The target is the transcription antitermination protein NusB from Piscirickettsiaceae.

Target sequence: MNLSDFKPGEGTEVPEEEKSVSVRTQTRRVALQALYQWQVNHSETVDIIKQFSEEGRLVDTDVALFQEIVNEVANHAADLDELYAPFLDRAVARIDPVEKNIMRMGVFELQNKLEIPYRVVINESVELAKRFGAEDSHKYINGILDKAAEGLRSLEKTQTD

Starting binder sequence: MSEEELKKLAIAALRFYTWLVKTGSTDDKLWIELMKVLEFIIKKTKDKQLKKEAERILKNSKKALEEIKAKAAQ

Backbone model:
């Protein structure tokens, strides 16, 4: 197949048709809770994932995505912090753990989930901040992730011309 | 091929990659063709940003192909 002639049947660009919380959104909510426990309790992610599964907290989630987010963010937290830190108005150490993990999850997906539109990643991160973060932190996170996306998703931004 | 043409090809590759993921494609041939195009772009482009982004798509594509082959062996 000649890729330059490929015209994807992108009629499948139907947004999530679910009228309630999507599986993806629920997965990210539960992953943030797991990452908070990891950071506060210094627990192994393997044990946290097992606990969440046994407690039935992974029902209605994409379990493979949950495990990937939790493991990748925990194992690469410092590297992920470097992706958003240049856009902060303060040192990473002064960012509250909840907002820090939201931004880590966001840049992880911007970097690695290239099939997911960057605006979706940012909107989901903002929704996490509205639900779990400090008052108005969602505006701060939106601005930071938008700037991070300029570098992480420049090719995607070009295709919207 | 010009840098502008290489960028357009990379956009097409990203769209094809996205379609393969969304449809859950297990067709090795399609993934291999995508990787050949990405390798060509990476080799030819002088744009460091384009090279980096193409390399990420290629890395994800290699992982996808490996997972397909691993599941087929079960």

All structures and binding effects here come from computation rather than measurement.

Q: The first trial makes binder edits W19Y and E53D. W19, in helix 1, has no lasting target contact, while E53, in helix 3, touches target R153 and hydrogen-bonds to S154 and L155. Is predicted binding preserved, improved or reduced?

A: Improved, and this variant becomes the current lead. Y19 stays off the interface, and the shorter D53 touches only target L155. Binder K63 gains a salt bridge to target E68, but several hydrogen bonds disappear, so the contacts offer no clear explanation.

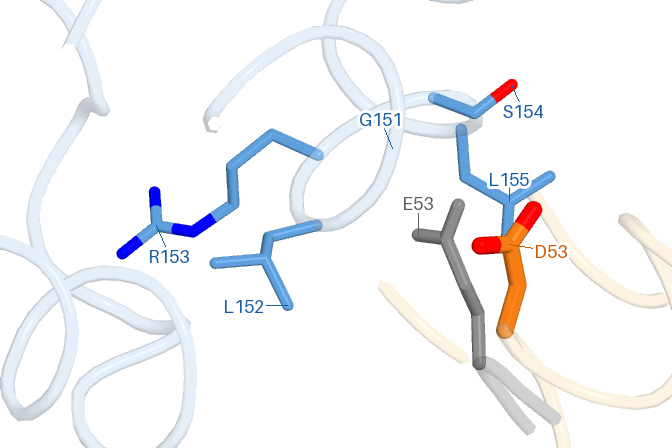
E53D near target G151 to L155, with the old side chain gray, the new one orange and target residues blue. Only one of the repeated predictions is pictured each time, with dashes for its possible hydrogen bonds; a bond that most other predictions lack is treated as absent in the text.

Q: A10, in binder helix 1, rests against target L155. Would the A10S variant bind more weakly or more strongly than the current lead?

A: More weakly, the prediction says. Serine keeps the contact, but its polar hydroxyl probably suits a leucine neighbor poorly.

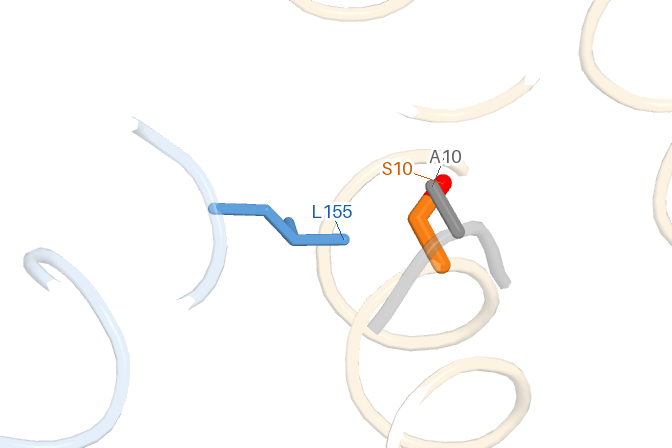
A10S beside target L155.

Q: Binder V21, in helix 1, touches target E115, and A10 touches target L155. Can I order A10L with V21H without worrying about losing binding?

A: No, predicted binding drops sharply. Both new residues keep those partners, but binder K7 loses target T158. Larger side chains may crowd the interface, though either edit could be responsible.

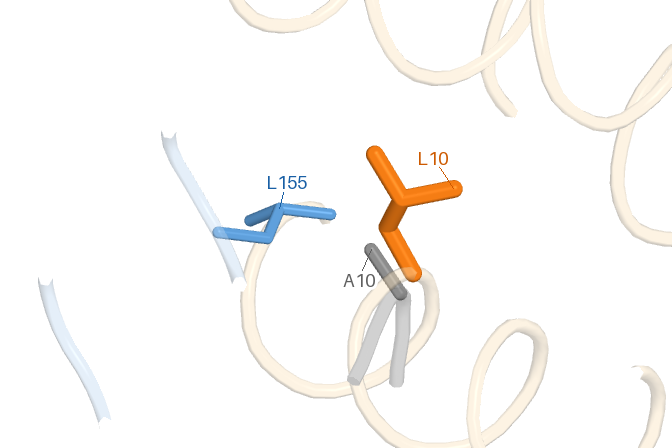
A10L beside target L155.

Q: L14, in binder helix 1, lies against target L155. Can L14T be regarded as beneficial for engaging the target?

A: No, it is predicted to be highly detrimental. Threonine only grazes L155, and is probably too short and polar to replace leucine's hydrophobic contact.

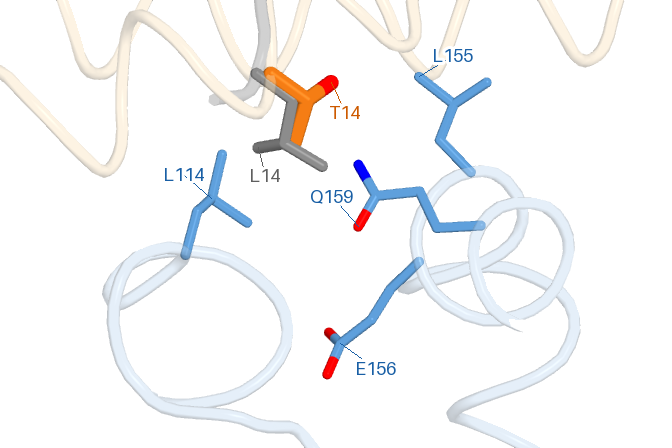
L14T with target L114, L155, E156 and Q159.

Q: Binder Y17, in helix 1, contacts target L114, and binder N60, in helix 3, contacts target N112. Following Y17M and N60D, how does binding compare with the current lead?

A: It is predicted to be far worse. The binder cannot be placed reliably, so its contacts are unknown. Losing an aromatic ring or adding a charge near the target's leucine could each be costly.

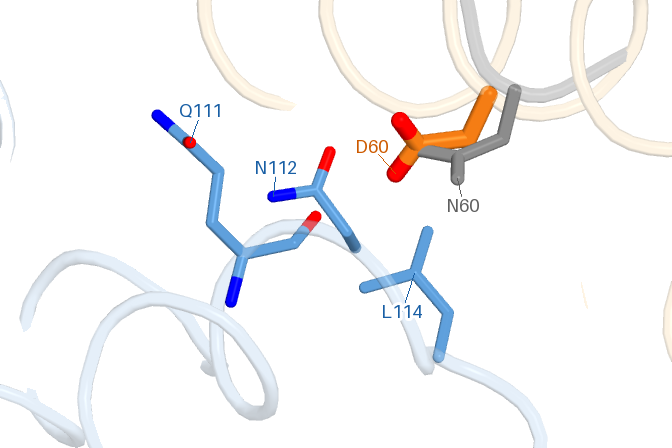
N60D overlaid on the earlier pose, with target Q111, N112 and L114.

Q: In binder helix 3, D53 touches target L155 and K63 forms a salt bridge with target E68. What do D53Y and K63S together do to predicted affinity?

A: They lower it. Y53 reaches target L114, R153 and L155, while S63 has no lasting partner. The lost bridge or the ring's bulk may outweigh the added contact.

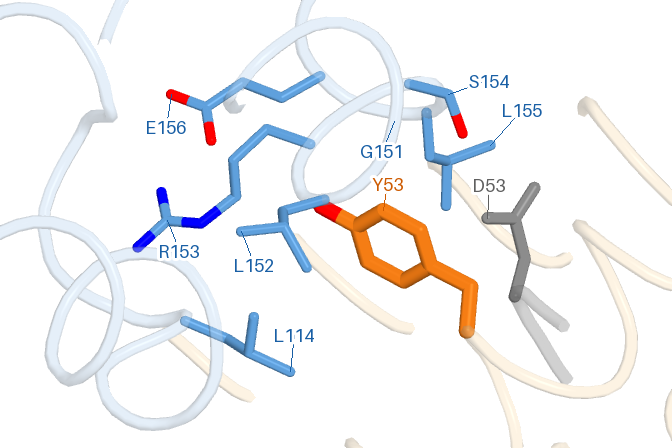
D53Y with target L114 and G151 to E156.

Q: R56, in binder helix 3, lies against target Q111, L114 and L152 and hydrogen-bonds to the L152 backbone. Is predicted binding preserved, improved or reduced following R56W?

A: Greatly reduced. Tryptophan touches target Q111 and L114 and bonds to the Q111 backbone, but loses L152. A rigid ring probably cannot match arginine's flexible reach.

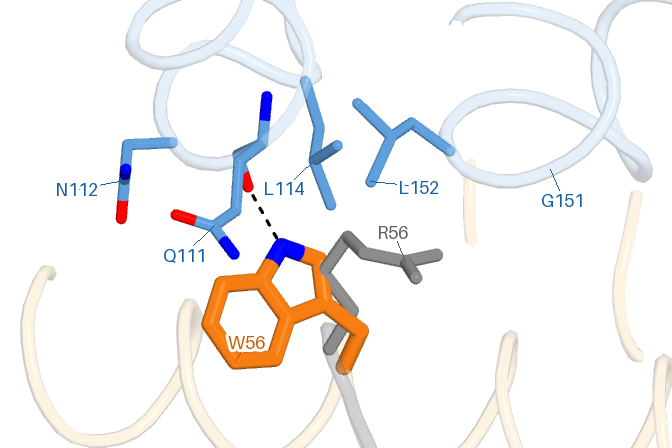
R56W with target Q111, N112, L114, G151 and L152.

Q: Binder N60 touches target N112. Would the N60V variant bind more weakly or more strongly than the current lead?

A: More strongly, by prediction, so it becomes the current lead. Valine keeps target N112 and adds L114, probably extending the hydrophobic contact around that leucine. Binder Y17 also gains a hydrogen bond to target E115.

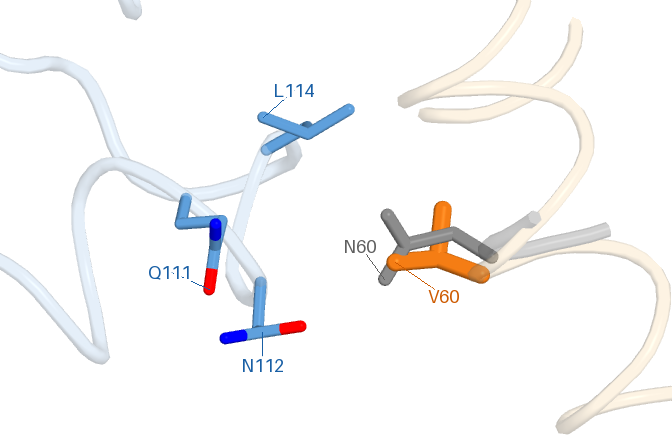
N60V with target Q111, N112 and L114.

Q: Binder T18, in helix 1, meets target E115, and binder D53 meets target L155. Can I order T18N with D53L without risking binding?

A: No, binding is expected to fall steeply. No trustworthy bound arrangement emerges, leaving the cause unclear and the edits' effects inseparable.

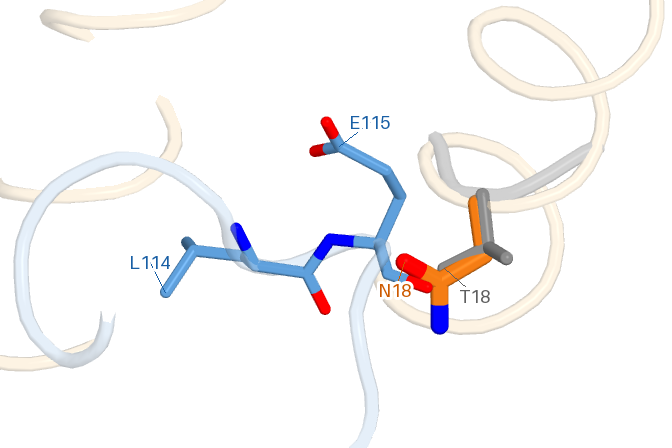
T18N overlaid on the earlier pose, with target L114 and E115.

Q: Binder K7, in helix 1, touches target L155 and T158, and binder I57, in helix 3, touches target L114. Can K7W with I57F be regarded as beneficial?

A: No, the pair is computed to be very detrimental. W7 keeps only target T158, and F57 stays on L114. Binder Q49 loses target G151 and S154, and binder R56 loses L114, suggesting that added bulk shifts helix 3.

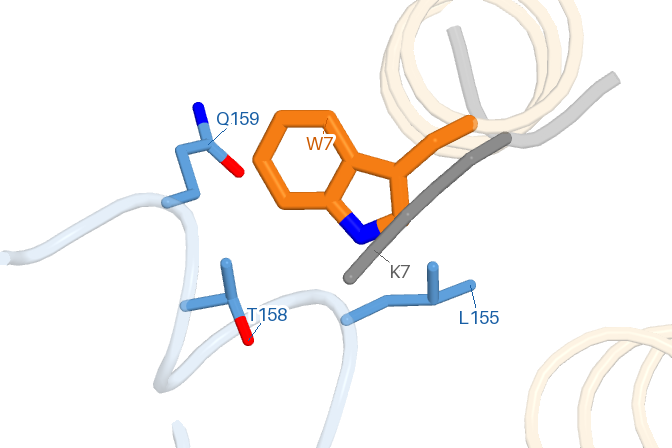
K7W with target L155, T158 and Q159.

Q: Binder A10 and D53 both contact target L155. Following A10F and D53E, how does binding compare with the current lead?

A: It is predicted to be much worse, and the binder's placement is uncertain. The starting design accommodates glutamate at 53, so crowding by phenylalanine is the likelier, though unproven, cause.

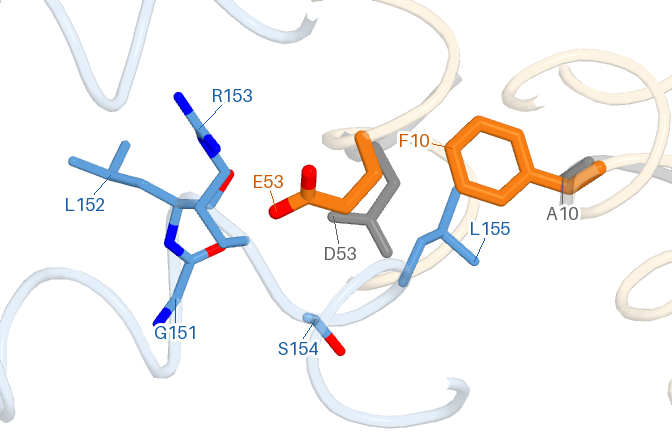
A10F and D53E overlaid on the earlier pose, with target G151 to L155.

Q: In binder helix 1, R15 only brushes target Q159, and T18 touches target E115. What do R15N and T18I together do to predicted affinity?

A: They raise it, and both enter the current lead. N15 hydrogen-bonds to target Q159, I18 keeps E115, and binder L14 gains target L114, although binder Y17 loses E115. The amide pairing or the extra nonpolar surface could each help.

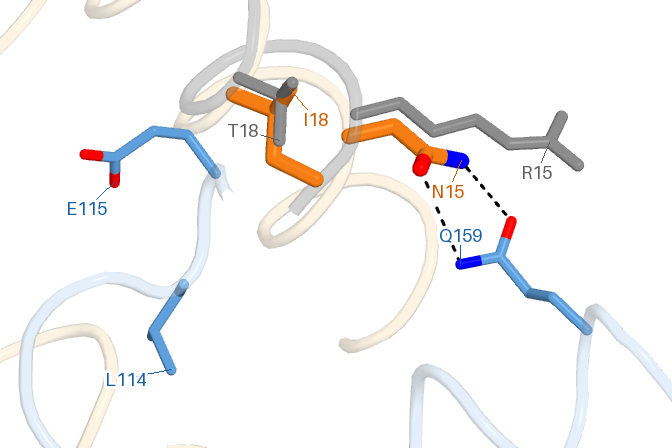
R15N and T18I with target L114, E115 and Q159.

Q: Binder N15 hydrogen-bonds to target Q159. Is predicted binding preserved, improved or reduced following N15H?

A: Preserved, and the current lead keeps N15. Histidine makes the same bond and also leans on Q159, while binder L14 loses target L155. Either polar side chain appears adequate here.

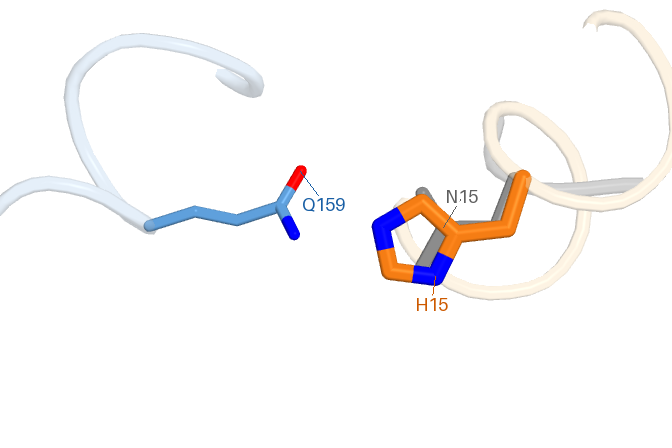
N15H beside target Q159.

Q: Binder S2 sits in a loop without lasting target contact, while binder K7 touches target L155 and T158. Would S2T with K7L bind more weakly or more strongly than the current lead?

A: Far more weakly, according to the prediction. T2 remains off the interface, and L7 keeps target L155 but loses T158. Lysine's length may matter, though its replacement is not tested alone.

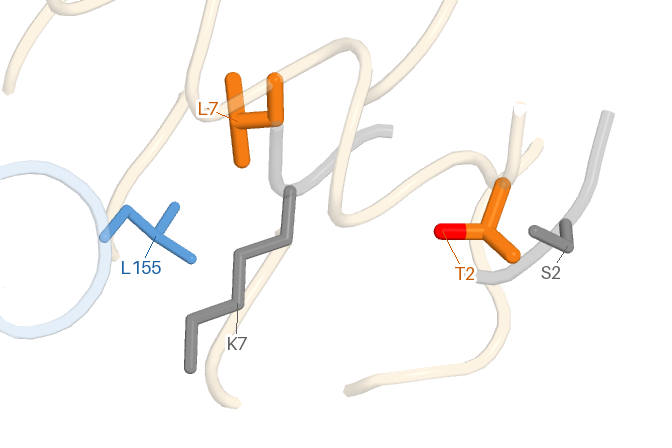
K7L and S2T near target L155, with the old binder overlaid on the new pose.

Q: Binder K63 forms a salt bridge with target E68. Can I order K63Q without worrying about losing binding?

A: Yes, predicted binding holds about steady, though the current lead retains K63. Glutamine loses the bridge and only skims target N112, while binder I11 gains target L155. The bridge seems dispensable, which points toward D53Y as the costlier edit in the earlier pairing with K63S.

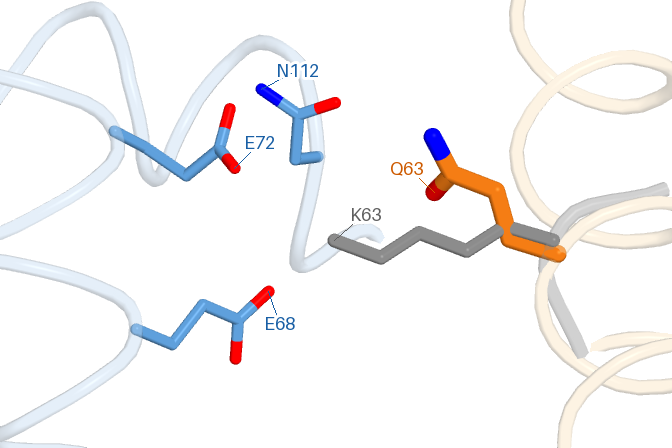
K63Q with target E68, E72 and N112.

Q: Binder D53 touches target L155, and binder R56 contacts target Q111, L114 and L152, bonding to the L152 backbone. Can D53N with R56F be regarded as beneficial?

A: No, the pair is predicted to be severely detrimental, with no dependable placement on the target. Phenylalanine cannot supply arginine's hydrogen bond, which fits the R56W result, but D53N may contribute.

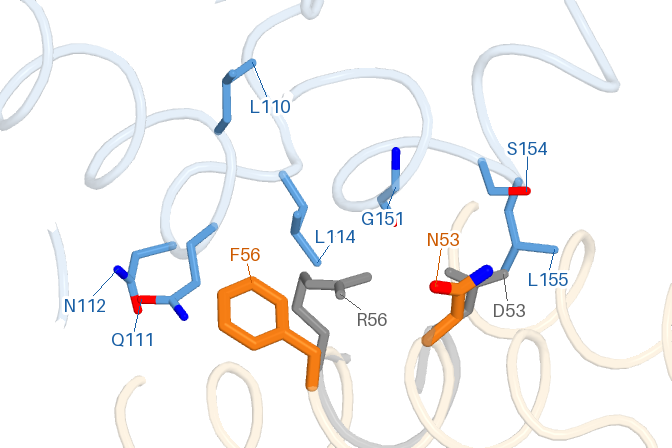
D53N and R56F overlaid on the earlier pose, with target L110, Q111, N112, L114, G151, S154 and L155.

The best design overall carries R15N, T18I, W19Y, E53D and N60V. It is predicted to bind far better than the starting design, with a confidently modelled interface.

Final binder sequence: MSEEELKKLAIAALNFYIYLVKTGSTDDKLWIELMKVLEFIIKKTKDKQLKKDAERILKVSKKALEEIKAKAAQ

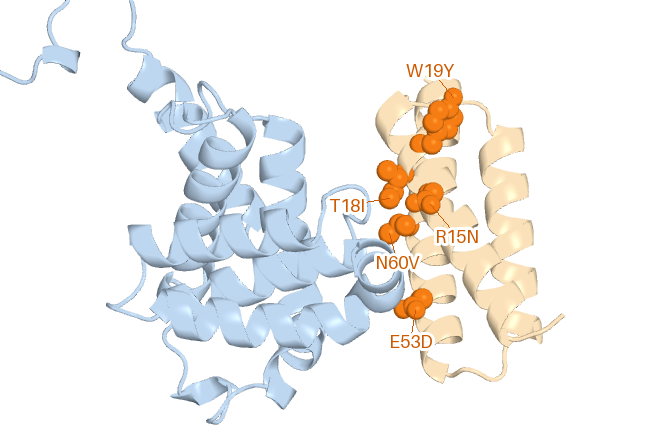
The final complex, with the target pale blue, the binder pale orange and side chains changed from the start as orange spheres.

The predictions favor a binder whose helices 1 and 3 close around target L114 and L155. On the binder, they favor small, nonpolar alanine at 10, leucine at 14 and valine at 60, alongside the retained Y17 and I57. Binder position 56 is best served by arginine, which reaches the target's L152 backbone. Position 15 accepts asparagine or histidine as a partner for target Q159, and position 63 takes lysine or glutamine. Lysine at 7, isoleucine at 18 and aspartate at 53 are favored on evidence from paired edits only.

The predictions argue against small polar replacements at binder positions 10 and 14, and against tryptophan at 56. Aromatic rings introduced at 7, 10, 53 and 57 also appear only in variants predicted to bind worse, though always alongside another edit.